# Mutating a minibinder against HigB

The target was the mRNA interferase HigB.

Target sequence: MIMRLVANRALLDFSARYHAAEVALQTWRKVVESRAFANFSELRSTFNTVDRVGAFDVFDIGGNKYRIVAAIHFNRQIMYIRHVFTHQEYDAWAP

Starting binder: SLLARLLKELFYEIIAAVFELLEEAPPAGGMQASLDAAIDAGREFERAGGRITVDELIERIARILAPHVPPSETRRRLREAADRARRLVQ

The predicted pose of the binder on its target:
């Protein structure tokens, strides 16, 4: 069972507003959907900058330009994309 | 196919709404088991290829989430999610 992304629309909507993000986000998506991740440690071995913030895992994408905020249910290999932000939007959201 | 694409979008939007509903609810024991069951129901719905209706899925999830979320609220939010999915496929 490999990881399934729920709410892929968030990636598409963000890419529509910030076209430059499209390649980075789709590359990230391909990696996420290519394998299973049993736990946070396995996730971090693939995404070495991912950080756990409360109930969410926050991915640093495109060389620190973008943040993906996700809720991950490892038991079912489901990742819900809560938000996609520019670095500035993330700073405003995560005081 | 169009049906397969619709079922996929319905799955994604409905399960996203389940995550949102449980995030809004007070923390309680059994939430992970309820989330598991809701995801399993969504997967069964998708695999069923149209044999399970959207209304049947919504009612199953409302029952699953009842310990945490009033069934009327679950129905409302999931129906809104289903409407969003239909618009995405049009």
């Amino acid at each position: 069972m490999i990881m399934r992304l729920v709410a892929n629309r968030a990636l598409l909507d963000f890419s529509a507003r910030y076209h430059a993000a499209e390649v980075a986000l789709q590359t990230w998506r391909k990696v996420v959907e290519s394998r299973a991740f049993a736990n946070f440690s396995e996730l971090r071995s693939t995404f070495n900058t991912v950080d756990r913030v409360g109930a969410f895992d926050v991915f640093d994408i495109g060389g620190n330009k973008y943040r993906i905020v996700a809720a991950i249910h490892f038991n079912r290999q489901i990742m819900y994309i809560r938000h996609v932000f520019t670095h500035q939007e993330y700073d405003a959201w995560a005081p | 196919s169009l049906l397969a694409r619709l079922l996929k979008e319905l799955f994604y939007e409905i399960i996203a709404a389940v995550f949102e509903l449980l995030e809004e609810a007070p923390p309680a024991g059994g939430m992970q088991a309820s989330l598991d069951a809701a995801i399993d129901a969504g997967r069964e719905f998708e695999r069923a290829g149209g044999r399970i209706t959207v209304d049947e899925l919504i009612e199953r999830i409302a029952r699953i989430l009842a310990p945490h979320v009033p069934p009327s609220e679950t129905r409302r939010r999931l129906r809104e999610a289903a409407d969003r999915a239909r618009r995405l496929v049009q």

All structures and changes in binding described here came from computation, not experiment.

## 1. L35→Q

Binder L35, in helix 2, rested against target H73. Its mutation to glutamine was predicted to be harmful. The variant could not be placed on the target with confidence, so any dependence of this parent on the nonpolar contact remained a guess.

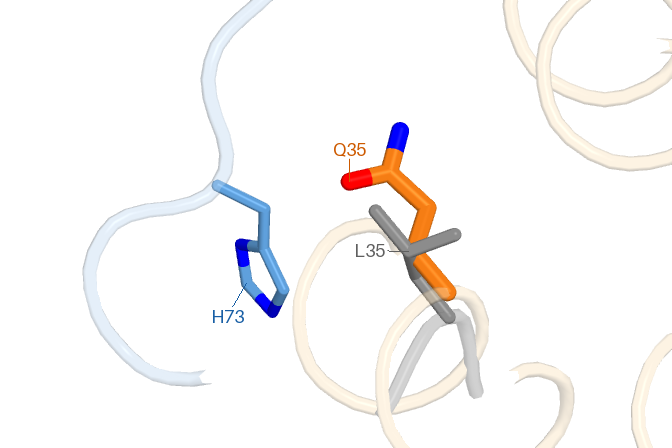
L35→Q beside target H73, overlaid on the parent's pose, with the old side chain gray, the new one orange and target residues blue. These views use one predicted model apiece and draw its polar contacts as dashes; the text goes by what most predictions agree on, which may be fewer bonds.

## 2. D36→T

Binder D36, in helix 2, hydrogen-bonded to target H73 and N75 and formed a salt bridge with R76. With threonine, predicted affinity decreased. No reliable pose emerged; a neutral side chain probably could not sustain this polar network.

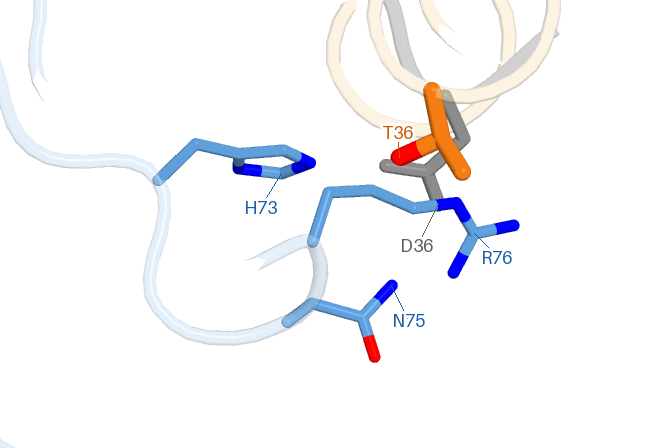
D36→T on the parent's pose, with target H73, N75 and R76.

## 3. F11→E and R43→W

Binder F11 (helix 1) lay against target R4 and I78. Binder R43 (helix 2) touched target M1 and I78, sat near the like-charged R4 and hydrogen-bonded to the R76 backbone. The pair of mutations was predicted to be harmful. The pose was uncertain, and neither could be blamed alone.

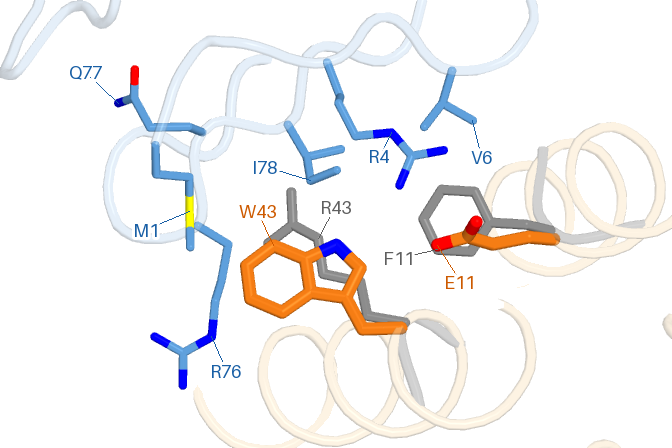
F11→E and R43→W on the parent's pose, near target M1, R4, R76 and I78.

## 4. F19→I

In helix 1, binder F19 packed against target I78 and Y80. Isoleucine decreased predicted affinity. No dependable complex was obtained, but the smaller, branched side chain may have covered this hydrophobic patch less well than the ring.

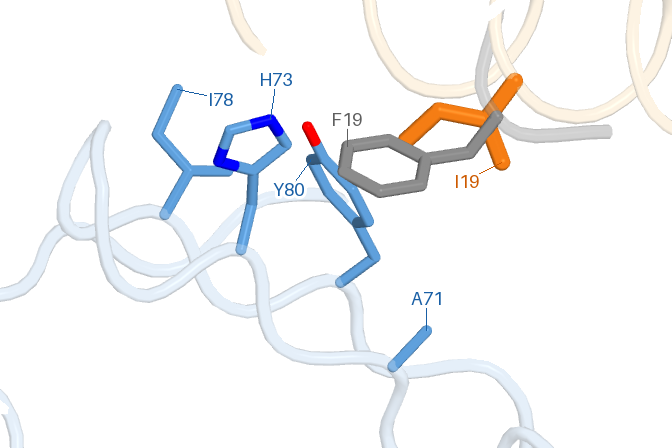
F19→I with target A71, H73, I78 and Y80.

## 5. Y12→F

Binder Y12, in helix 1, leaned on target V6. Removing its hydroxyl was predicted to be harmful. The new contacts could not be assigned, but the result suggested that a polar group mattered here.

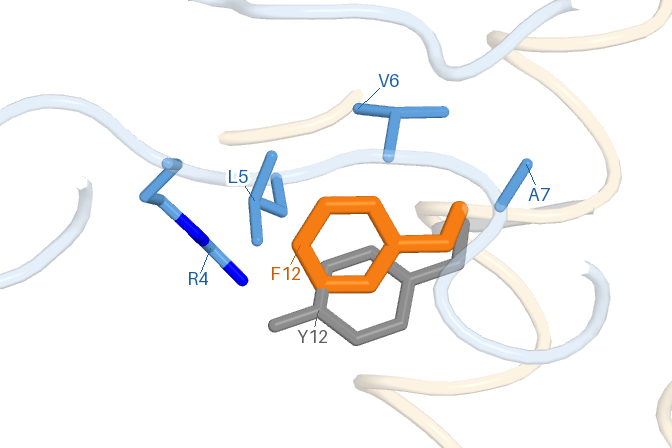
Y12→F on the parent's pose, beside target R4, L5, V6 and A7.

## 6. R43→Q

Binder R43, which contacted target M1, I78 and the R76 backbone, was now mutated alone. Predicted affinity decreased. The variant had no trustworthy pose; the shorter, polar glutamine perhaps offered less packing surface.

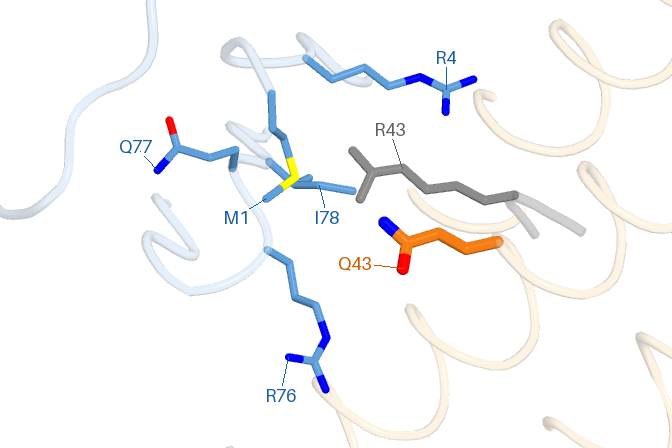
R43→Q among target M1, R4, R76 and I78.

## 7. E13→V

Binder E13, in helix 1, formed a salt bridge with target R9. Valine was predicted to be harmful, and the starting design remained the parent. Loss of the charge pair was a plausible cause, although the variant's placement was unresolved.

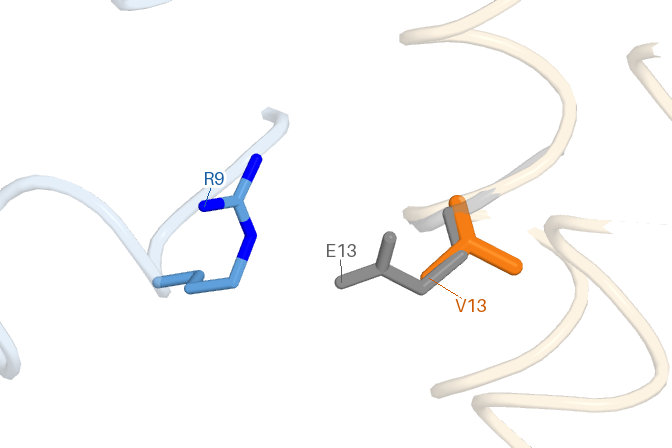
E13→V opposite target R9.

## 8. Y12→Q

Glutamine replaced binder Y12, whose ring lay on target V6. Predicted affinity increased, and this variant became the parent. Q12 hydrogen-bonded to the backbone of target L5, suggesting that this strand suited a smaller polar partner. Binder A16 and E20 also gained packing against target V6 and Y80, respectively, while binder R43 lost contact with target I78.

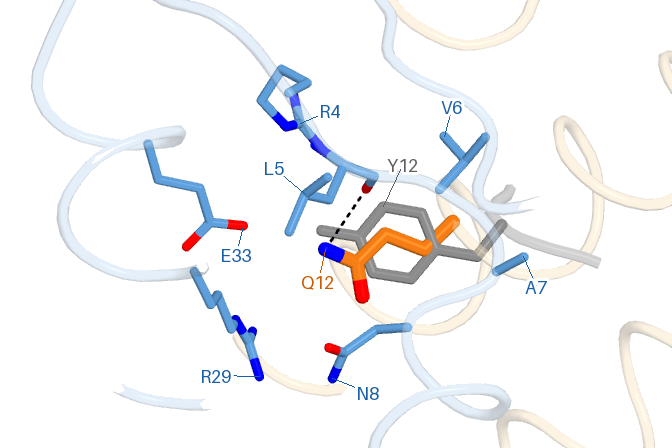
Y12→Q alongside target R4, L5, V6 and A7.

## 9. R43→M and L88→W

Binder R43 touched target M1 and the R76 backbone, close to R4, while binder L88 (helix 4) grazed target R9. Together the mutations were predicted to be harmless, but they were not kept. M43 traded the arginine's contacts for target I78, and W88 settled against target R9. Gains and losses may have cancelled.

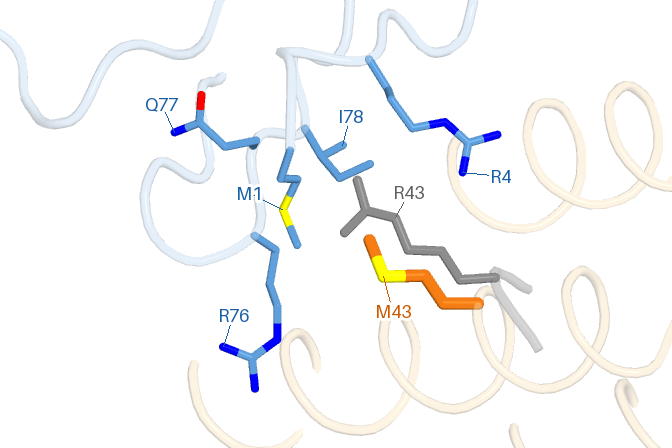
R43→M with target M1, R4, R76 and I78.

## 10. I39→Y

Binder I39, in helix 2, nestled among target H73, R76 and I78. Predicted affinity decreased with tyrosine. The binder adopted a different pose, in which Y39 hydrogen-bonded to target H73 and packed against it and Y80. The ring was probably too large for the original niche.

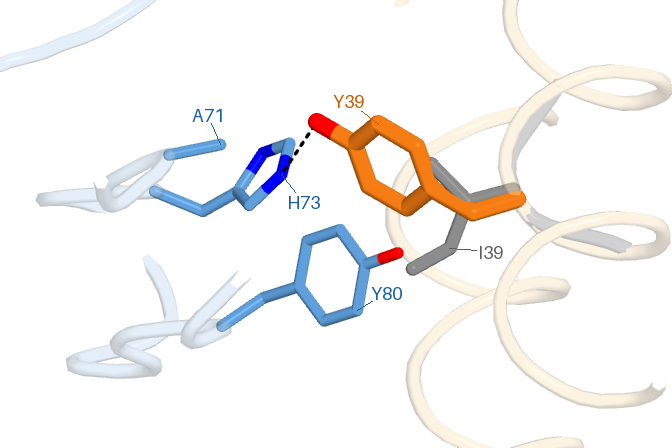
I39→Y near target A71, H73 and Y80, with the parent overlaid on the new pose.

## 11. F11→D

Binder F11, the ring against target R4 and I78, became aspartate. This was predicted to be very harmful. No convincing pose remained. A short acid could in principle pair with arginine, but that apparently did not replace the hydrophobic packing.

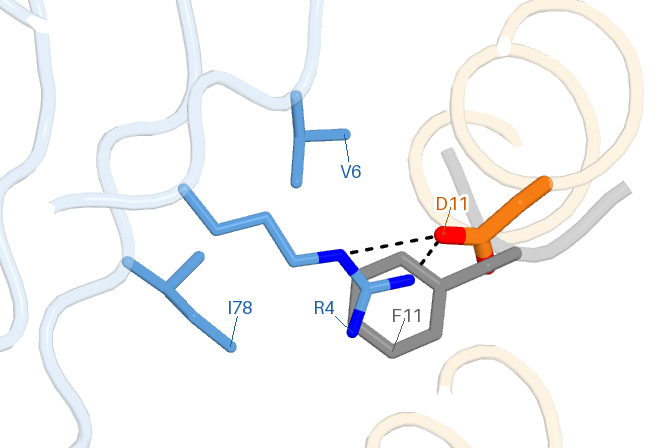
F11→D with target R4, V6 and I78.

## 12. E23→Q and Q32→S

Binder E23 (helix 1) packed and formed a salt bridge with target R82, and binder Q32 (helix 2) touched target H73. The pair was predicted to be helpful and was carried forward. Q23 lay against target F56, S32 only brushed target H73 and N75, and binder F19 gained contact with target A71. The new packing may have outweighed the lost salt bridge, though neither mutation was tested alone.

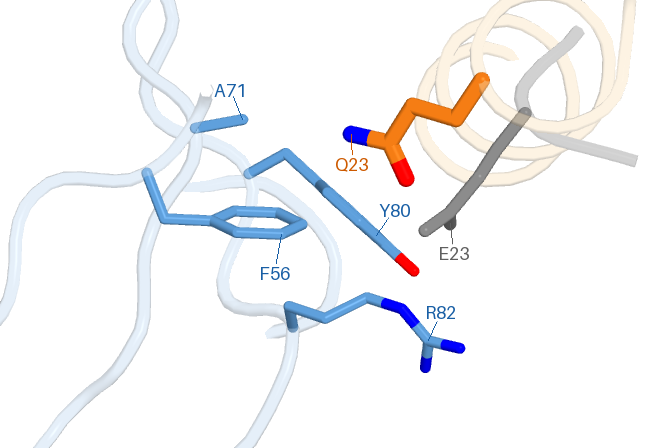
E23→Q among target F56, A71, Y80 and R82.

## 13. K8→R and R43→F

Binder K8 (helix 1) scarcely reached target R4, while binder R43 still met target M1 and the R76 backbone. The double mutation decreased predicted affinity. Binder R8 pressed against the like-charged target R4, and F43 made only glancing contacts. Binder Q23 gained a hydrogen bond to target R82, but Q12 and E20 lost theirs to target L5 and Y80, and binder I15 left target V6. Both repulsion and lost contacts may have contributed.

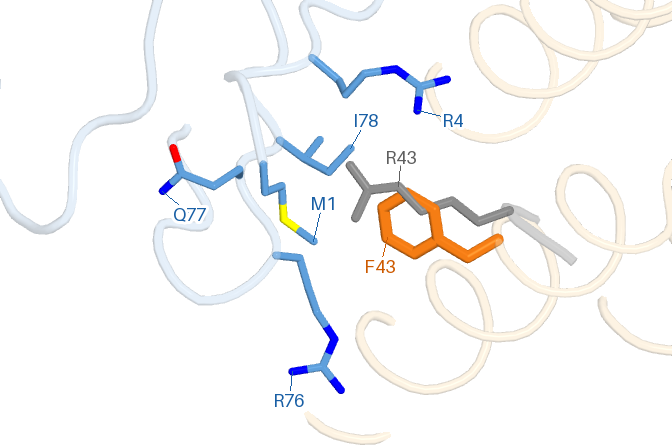
R43→F near target M1, R4, R76 and I78.

## 14. Q12→D

Binder Q12 hydrogen-bonded to the target L5 backbone. With aspartate, predicted affinity increased, making this the new parent. D12 formed a salt bridge with target R4 and packed against V6, and binder R43 no longer sat close to target R4. Better charge matching around that arginine was the likely benefit.

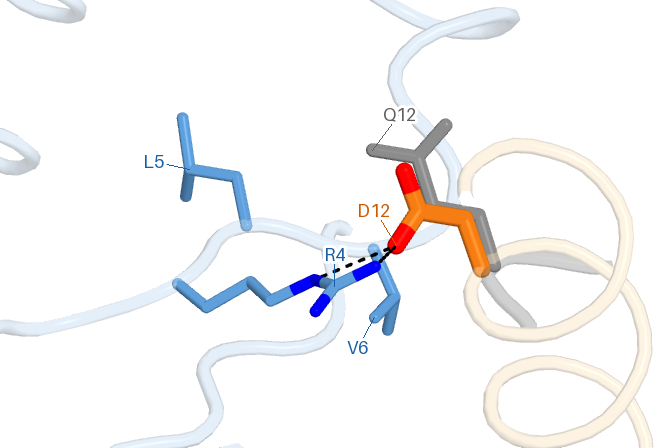
Q12→D beside target R4, L5 and V6.

## 15. F11→E and L88→D

Binder F11 covered target R4 and I78, whereas binder L88 hardly met target R9. Introducing both acids was predicted to be very harmful. The complex could not be modelled reliably. Step 11 pointed toward the loss of F11 as the cause, but this step did not isolate it.

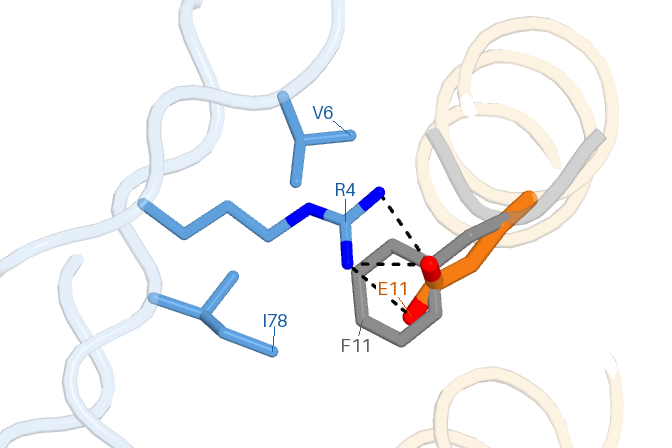
F11→E with target R4, V6 and I78.

## 16. L35→Q

The mutation from step 1 was repeated on the current parent, where binder L35 still touched target H73. This time it was predicted to be harmless, though it was not retained. Q35 preserved the H73 contact, while binder Q23 lost packing against target Y80. The intervening mutations may have made the interface less dependent on leucine.

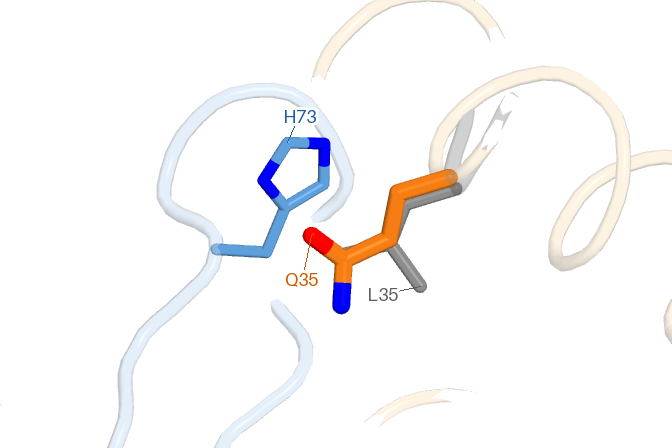
L35→Q next to target H73.

## 17. L88→R

Binder L88, in marginal contact with target R9, became arginine. Predicted affinity was essentially unchanged, and the parent stayed. R88 brought a like charge near target R9, perhaps tolerated because side chains at the rim could turn toward solvent.

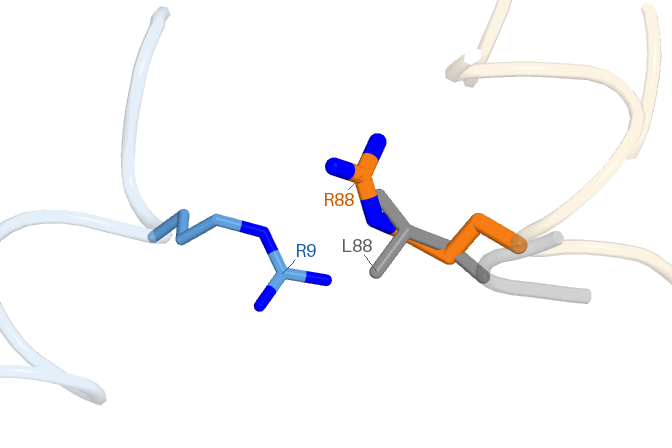
L88→R and target R9.

## 18. E46→K

Binder E46, in helix 2, formed a salt bridge with target R4. Reversing its charge decreased predicted affinity sharply. K46 and binder K8 now both lay near the positive target R4, binder R84 approached target R9, and binder A16 lost its packing against target V6 and A7. Turning attraction into repulsion probably drove the loss.

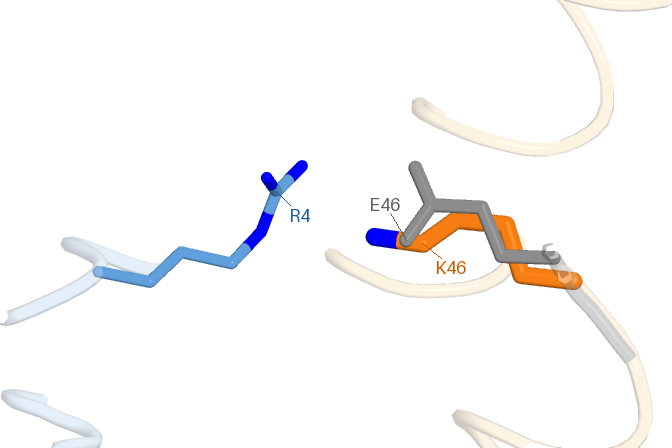
E46→K facing target R4.

## The resulting design

The best design came from step 14 and carried Y12→D, E23→Q and Q32→S. Its predicted affinity was far above that of the starting binder, and its interface was modelled with confidence.

Final binder: SLLARLLKELFDEIIAAVFELLQEAPPAGGMSASLDAAIDAGREFERAGGRITVDELIERIARILAPHVPPSETRRRLREAADRARRLVQ

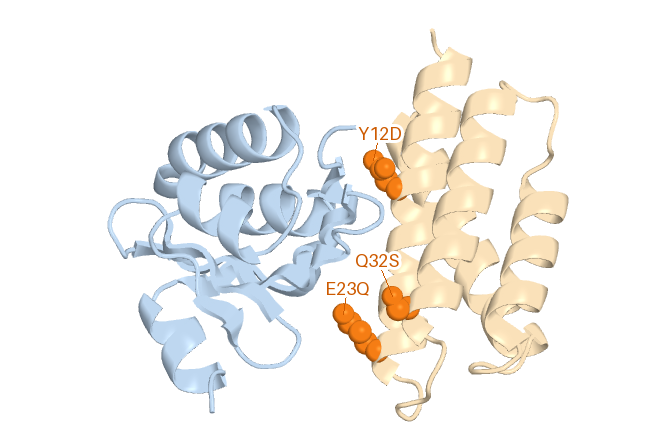
The final complex, with the target pale blue, the binder pale orange and side chains that differ from the start as orange spheres.

## What HigB wanted from a binder

The predictions favored a hydrophobic center on binder helices 1 and 2. Aromatic F11 and F19 and the compact, aliphatic I39 surrounded target I78, with F19 also reaching target A71, H73 and Y80. Binder I15 and A16 covered target V6, though neither was varied.

Around that center, they favored acids facing target arginines: D12 and E46 at target R4, and D36 and the untested D40 at target R76, with D36 also hydrogen-bonding to target H73. Binder E13 was worth keeping in the starting design, although it was not among the final contacts. Not every salt bridge was needed, since neutral Q23 was preferred when paired with S32. Binder position 43 suited a long, flexible side chain, either arginine or, alongside W88, methionine. Position 88 was fairly tolerant, and position 35 accepted glutamine only in the later parent.

The predictions argued against a bulky ring at binder position 39, a smaller branched residue at 19, threonine at 36 and a purely nonpolar ring at 12. Above all, they disfavored an acid in place of F11 and a positive charge at 46, opposite target R4.